# Design review: a minibinder against ribonuclease K3 from Sus scrofa

Target sequence: IPKNLTRAQWFTIQHIQPSPLQCNKAMNSVNNYTWHCKPQNTFLHDSFQDVATACNLPNITCKNGQNNCHQSAKPVSLTQCSFTGGNYPNCRYKDAAQYKFFIVACDPPQKGDPPYPFVPVHLDKII

Starting binder sequence: SIVEELEDEIYDVLKDTYKSIEKYYKKKWLTDKQYIRFYSLISAVWQEFDAAPYTEKALRKILKKAKKLLKKLNKVAAKNKKALKKANQ

Backbone model:
Amino acid sequence: IPKNLTRAQWFTIQHIQPSPLQCNKAMNSVNNYTWHCKPQNTFLHDSFQDVATACNLPNITCKNGQNNCHQSAKPVSLTQCSFTGGNYPNCRYKDAAQYKFFIVACDPPQKGDPPYPFVPVHLDKII
Amino acid sequence: SIVEELEDEIYDVLKDTYKSIEKYYKKKWLTDKQYIRFYSLISAVWQEFDAAPYTEKALRKILKKAKKLLKKLNKVAAKNKKALKKANQ
Repeated sequence: IPKNLTRAQWFTIQHIQPSPLQCNKAMNSVNNYTWHCKPQNTFLHDSFQDVATACNLPNITCKNGQNNCHQSAKPVSLTQCSFTGGNYPNCRYKDAAQYKFFIVACDPPQKGDPPYPFVPVHLDKII
Repeated sequence: SIVEELEDEIYDVLKDTYKSIEKYYKKKWLTDKQYIRFYSLISAVWQEFDAAPYTEKALRKILKKAKKLLKKLNKVAAKNKKALKKANQ
């Protein structure tokens, strides 16, 4: 997690893009924080607030065995960006638009987060 | 807190590793194949970091992996640097 960001803020930078996007441009915001070409990244075309409502749904098991994951109630529009070539900062990506459910891990808010009981901190998978 | 300190340390090690991969490749101290492999390996560690539980145990495991990979990268680059210097004599 980049310095001076909460986990939810970093989740937002990586995974929240309400409008349709082009991966080559959108991935700049992610890669500038990590100084490399991230191999794959999913942008959800929803607001942070709407995605965070999934945290109120029943707990399910995450890929890593933690029990703080939640599946979205409905599918959402999303774009999956997959690295195809180039060297940082000139990273090239293939765009794949999909309509799928997401699964997020949720934790209590950190200082600076919205005052929700839980906030999304990790995108576990799309299904 | 110890968890925040570990998180910051992991971030710094990963950042240094990516910067070193790019630097060493630009200087020709990594082959194309080595560049691709180290980039892939450190990106996998980054993905584990993003997915990790926010606990001391999980973060110490990730920090160990990140440090081991940086050490290996530096060893490979140093060997290639030495070989390149000999070839240019």

All structures and binding outcomes here are computed predictions, and none has been measured.

## 1. E7I/F49V/D50L/A51L

In the starting binder, Glu7 and Phe49 rest against target Ile1, Asp50 hydrogen-bonds to target Trp10, and Ala51 meets target His122 while its backbone bonds to target Asn64. Making all four replacements is predicted to weaken binding, so the start remains the current lead. No reliable pose emerges. Losing Asp50's hydrogen bond may contribute, but the effects cannot be separated.

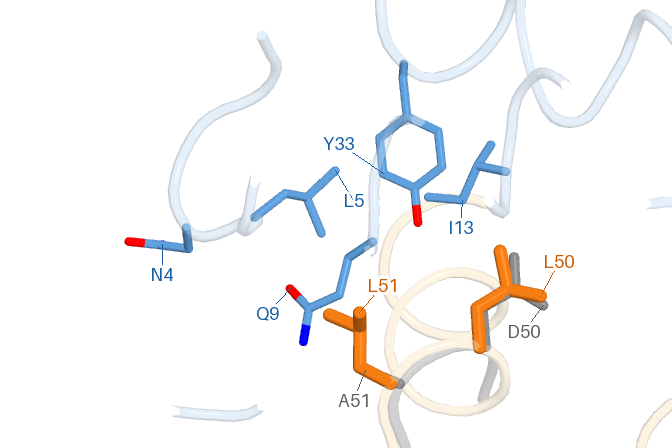
D50L/A51L near target Asn4, Leu5, Gln9, Ile13 and Tyr33, with the old binder laid onto the new pose, old side chains gray, new ones orange and target residues blue. In every panel, a dashed line is a polar contact in that particular model; the text counts only contacts that most of the models share.

## 2. Y39L/Y54R

Binder Tyr39 lies against target His36 and bonds to the backbone of target Cys37, while loop residue Tyr54 leans on target Arg7. In the prediction, this variant may well bind as tightly as the current lead, which stays. Leu39 has no stable contact, Arg54 only grazes target Ile1, and binder Tyr18 picks up target Tyr88. Neither replaced tyrosine seems essential.

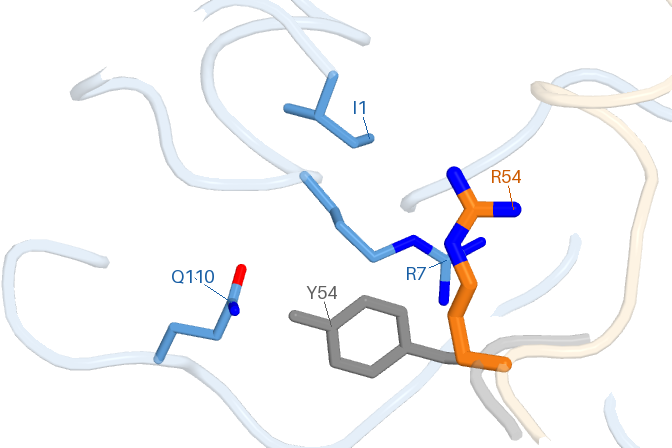
Y54R with target Ile1, Arg7 and Gln110.

## 3. Y11L/A52D

Tyr11, in the binder's first helix, covers target Ile1 and Pro2 and bonds to the backbone of target Tyr33. Ala52, in the binder's loop, has no lasting partner. I read the pair as a loss for predicted binding, and it is dropped. The pose is uncertain, but leucine lacks tyrosine's broad ring and hydroxyl, which could explain the loss.

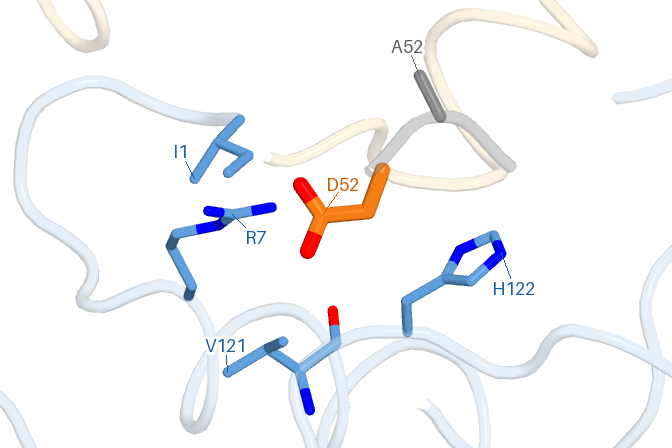
A52D with target Ile1, Arg7, Val121 and His122, the old binder overlaid on the new pose.

## 4. Y11V/K15L

This design replaces binder Tyr11, the partner of the target's N-terminus, along with Lys15, which lies one turn away against target Trp35. Predicted affinity is lower than for the current lead, which is kept. The binder cannot be placed with confidence. Valine is short and a poor helix former, so it probably cannot stand in for Tyr11, though K15L may share the blame.

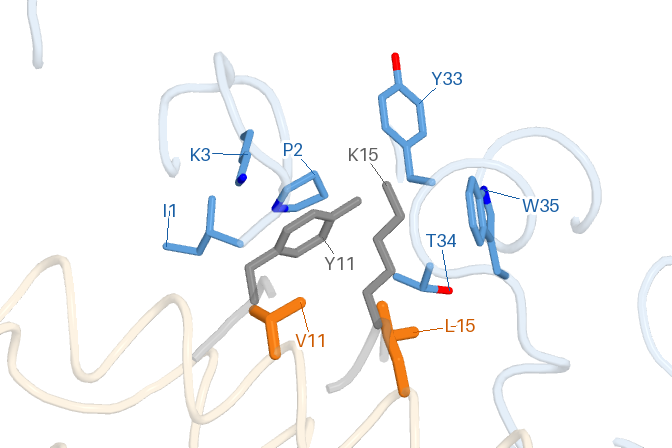
Y11V/K15L with target Ile1, Pro2, Lys3, Tyr33, Thr34 and Trp35.

## 5. D12W/Y18I/S43H/Y54Q

On the binder, Asp12 forms a salt bridge with target Lys3, Tyr18 bonds to target His36, Ser43 skims target His36 and Pro39, and Tyr54 meets target Arg7. Frankly, the modelled mutant looks like a step backward, and it is set aside. There is no dependable pose to inspect. Tryptophan cannot keep the salt bridge, which is one plausible cost among several.

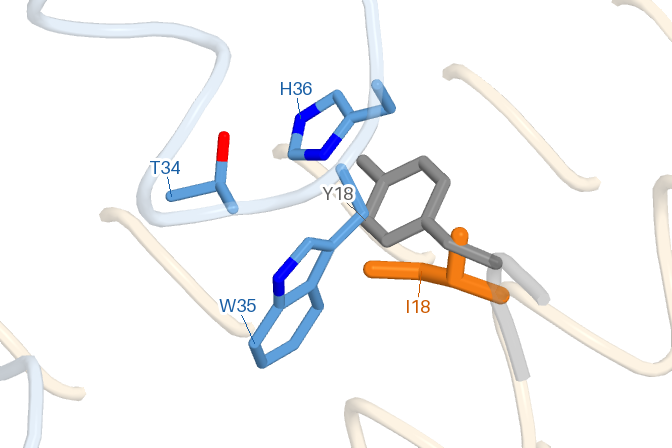
Y18I with target Thr34, Trp35 and His36.

## 6. D12Y/D50G/A51N/P53Y

Binder Asp12 pairs with target Lys3, Asp50 with target Trp10, Ala51 with target Asn64 and His122, and Pro53 with target Gln66. Replacing them weakens computed binding, leaving the current lead in place. No clear binding mode appears. Removing both carboxylates may cost polar contacts, and glycine may loosen the end of the second helix.

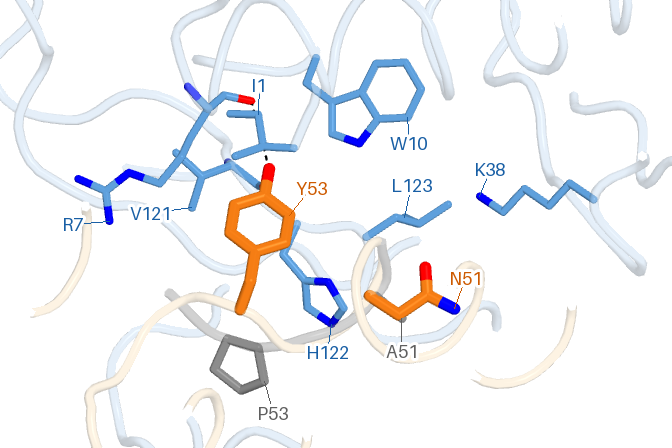
P53Y/A51N near target Ile1, Arg7, Trp10, Lys38 and His122, the old binder overlaid on the new pose.

## 7. K15F/Y18Q/Y35S/Y54W

Binder Lys15, Tyr18 and Tyr54 contact target Trp35, His36 and Arg7 respectively, while binder Tyr35 just reaches target Asn87. As modelled, this design may well match the current lead, and it is not carried forward.

The binder shifts. Phe15 meets target Pro2, Gln18 bonds to the backbone of target Tyr33, and Trp54 settles against target Asn64, Gln66, Ala105 and His122. Binder Tyr11 gains a bond to target Trp10 but gives up target Pro2 and Tyr33, so gains and losses may cancel.

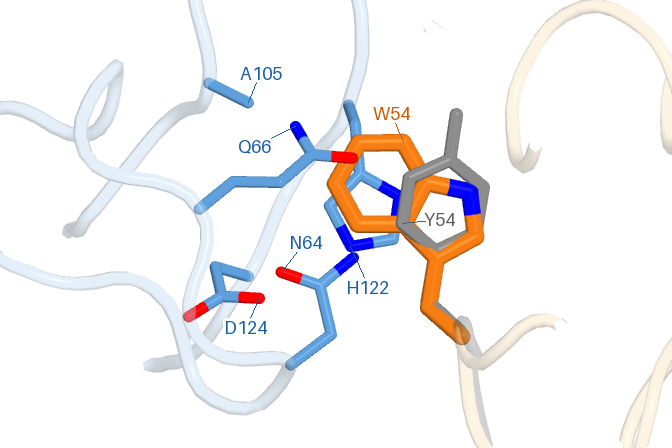
Y54W with target Asn64, Gln66, Ala105, His122 and Asp124, the old binder overlaid on the new pose.

## 8. S43K/P53H

Binder Ser43 brushes target His36 and Pro39, and binder Pro53 rests on target Gln66. To my eye, this pair is a non-event for predicted binding, and the current lead stands. In a shifted pose, Lys43 hydrogen-bonds to target Asn87, His53 grazes target His122, and binder Asp8 forms a salt bridge with target Arg7. These polar links may merely offset the packing lost at binder positions 7 and 53.

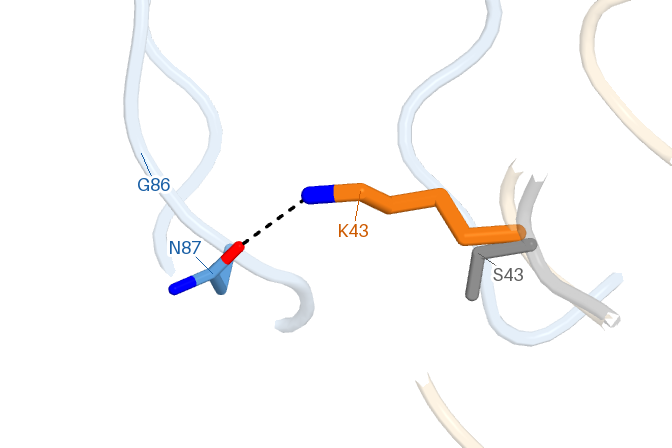
S43K with target Gly86 and Asn87, the old binder overlaid on the new pose.

## 9. E4K/E22T/Y39L/W46E

Glu4 and Glu22, in the binder's first helix, make no stable target contact. In its second, Tyr39 engages target His36 and Cys37, and Trp46 covers target Thr34 and His36. Predicted affinity is far higher, and this design becomes the current lead with all four replacements.

Thr22 bonds to the backbone of target Trp35, uses its own backbone to bond to target Asn87, and nestles against target Tyr88. Leu39 meets target His36 and Phe83, while binder Tyr25 and Tyr35 settle on target Asn87 and Phe83 respectively. Lys4 stays free and Glu46 makes only glancing contact. Smaller side chains may let both helices seat against this surface. Y39L brings no net gain in design 2, so it probably does not act alone.

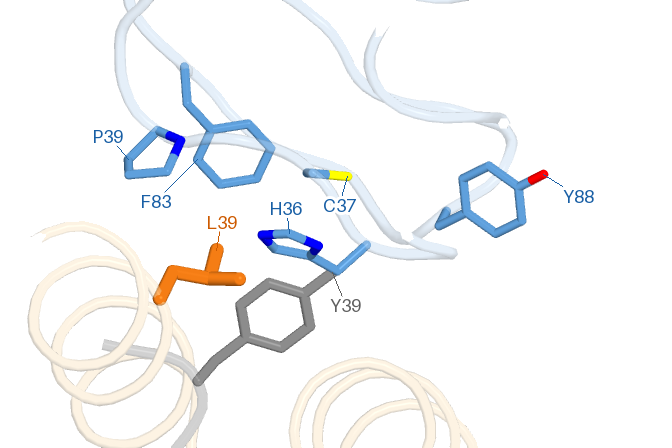
Y39L with target His36, Cys37, Pro39, Phe83 and Tyr88.

## 10. D50F/P53S

In the current lead, the backbone of Asp50 bonds to target Arg7, and Pro53 sits against target Gln66. Honestly, the prediction looks like a large step backward, and neither replacement is kept. Phe50 finds target Ile1 and Ser53 bonds to target Gln66, but the pose moves and binder Tyr11 loses target Ile1, Pro2 and Lys3. The new ring may compete with Tyr11 for the target's N-terminus.

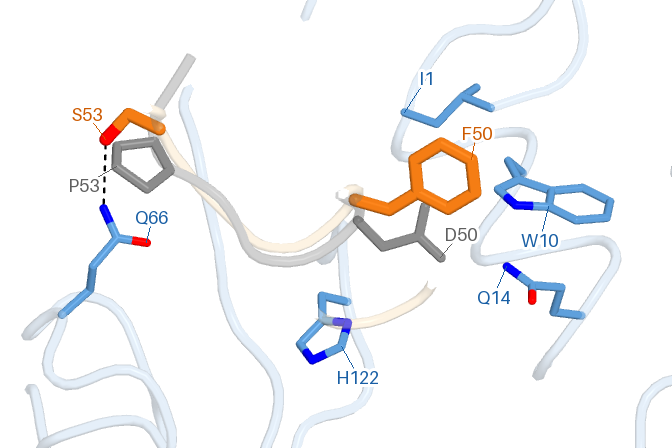
D50F/P53S with target Ile1, Trp10, Gln14, Gln66 and His122.

## 11. S40L/Y54R

Binder Ser40, in the second helix, scarcely reaches target Pro39, and binder Tyr54 lies on target Arg7. The two replacements strengthen predicted binding, and both pass into the current lead. Leu40 now presses against the nonpolar ring of target Pro39. Arg54 stays against target Arg7, bringing like charges close. Leucine is the likelier source of the gain, although no design isolates it.

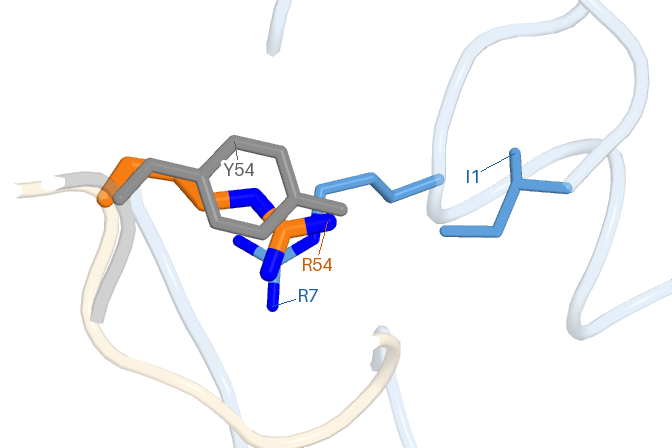
Y54R with target Ile1 and Arg7.

## 12. Y18H/R54E

Binder Tyr18 rests on target Thr34 and His36, and binder Arg54 lies alongside target Arg7. By the computation, this variant may well bind less tightly than the current lead, which is retained. His18 keeps both partners and adds a hydrogen bond to target His36. Glu54 hardly reaches target Arg7, and binder Tyr11 loses target Ile1. The opposite charge yields no salt bridge, and lost packing may outweigh the added bonding.

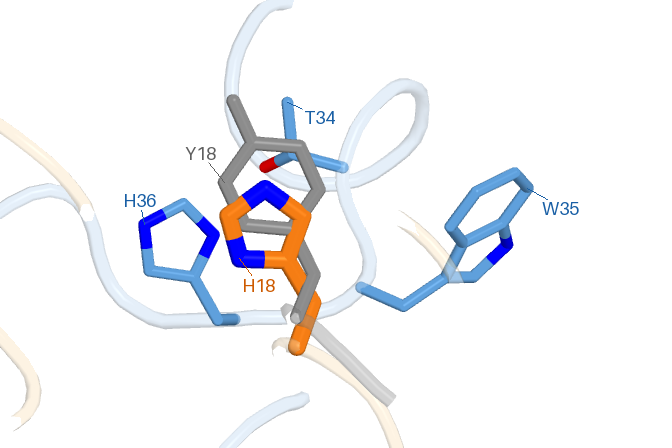
Y18H with target Thr34, Trp35 and His36.

## 13. D8Q/A51S

Binder Asp8 lies against target Lys3, while binder Ala51 touches target His122 and bonds through its backbone to target Asn64. I see a loss for modelled binding here, so the current lead is unchanged. Ser51 preserves alanine's contacts, but Gln8 only brushes target Lys3. Removing a negative charge beside that lysine may matter, though these small contact changes do not settle the cause.

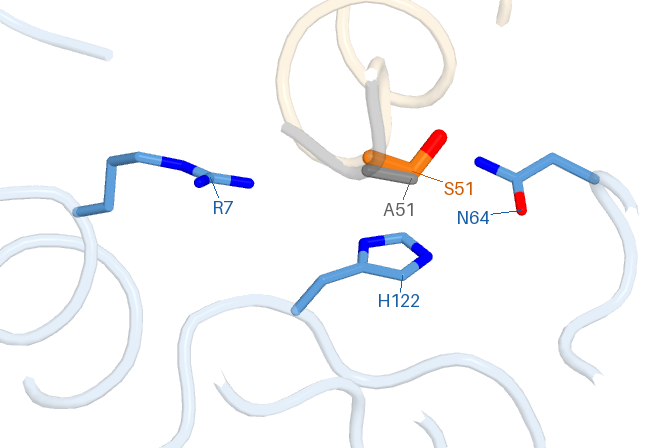
A51S with target Arg7, Asn64 and His122.

## 14. D12E/E46I

Binder Asp12 holds the salt bridge to target Lys3, and binder Glu46 lightly touches target Trp10 and Gln14. Expected affinity is far lower than for the current lead, and the pair is dropped. With no trustworthy pose, contacts cannot explain the fall. The longer acid may misalign the salt bridge, or isoleucine may suit its partly polar surroundings poorly.

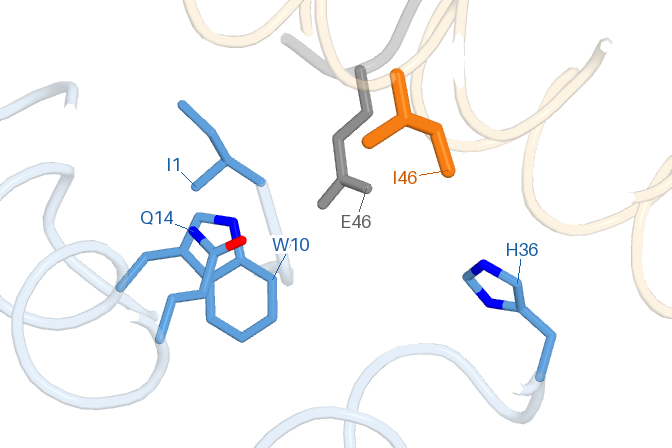
E46I with target Ile1, Trp10, Gln14 and His36.

## 15. Y18G/A51F

Binder Tyr18 covers target Thr34 and His36, and Ala51, ending the binder's second helix, contacts target Asn64 and His122. The mutant looks like an improvement in predicted binding, and it becomes the current lead.

Phe51 spreads across target Cys62, Asn64, Gln66, Ala105 and His122, and its backbone bonds to target Arg7. Gly18 makes little contact, but binder Ile42 now meets target His36 and binder Glu46 hydrogen-bonds to it. A flat ring may fill a patch that alanine only borders, while removing Tyr18 may make room for the second helix. Neither replacement is tested alone.

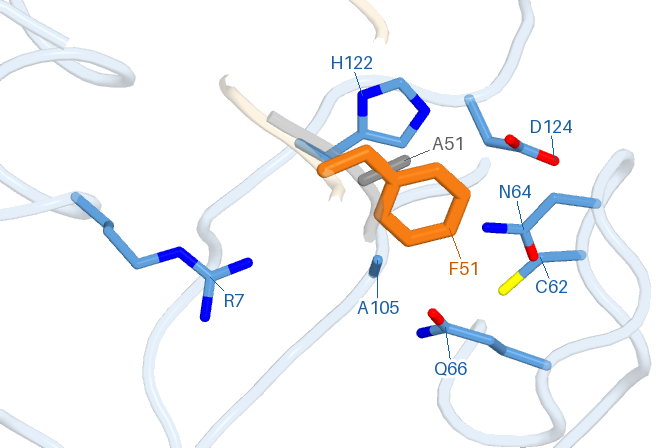
A51F with target Arg7, Cys62, Asn64, Gln66, Ala105, His122 and Asp124.

## What the predictions favor

Design 15 is the best overall, with a confidently modelled interface and predicted binding far better than the start. It carries E4K/Y18G/E22T/Y39L/S40L/W46E/A51F/Y54R.

Final sequence: SIVKELEDEIYDVLKDTGKSITKYYKKKWLTDKQYIRFLLLISAVEQEFDFAPRTEKALRKILKKAKKLLKKLNKVAAKNKKALKKANQ

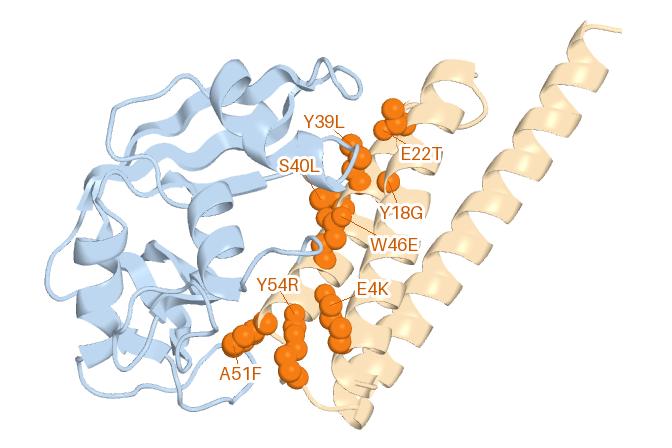
The final complex, with the target pale blue, the binder pale orange and side chains that differ from the start as orange spheres.

Because every design combines replacements, preferences at single positions are inferences. On the binder's first helix, the predictions favor aromatic Tyr11 across the target's N-terminus and short acids at 8 and 12 beside target Lys3. The long side chains of Lys15 and Lys19 lie on target Trp35, and small, polar Thr22 links target Trp35, Asn87 and Tyr88.

On the second helix, they favor hydrophobic packing from Tyr35, Ile36 and Leu39 onto target Phe83, and from Leu40 onto target Pro39. Carboxylates suit position 46, facing target His36, and position 50, facing target Trp10 and Gln14. An aromatic ring suits position 51, beside target Ala105 and His122. Binder positions 18 and 54 appear more tolerant, depending on the accompanying changes.

The predictions argue against aliphatic replacements for binder Tyr11 and against replacing binder Asp12 or Asp50, since every design that does so fares worse. They also favor preserving established packing, especially Tyr11's hold on the target's N-terminus, over trading it for an extra hydrogen bond or an apparent charge match.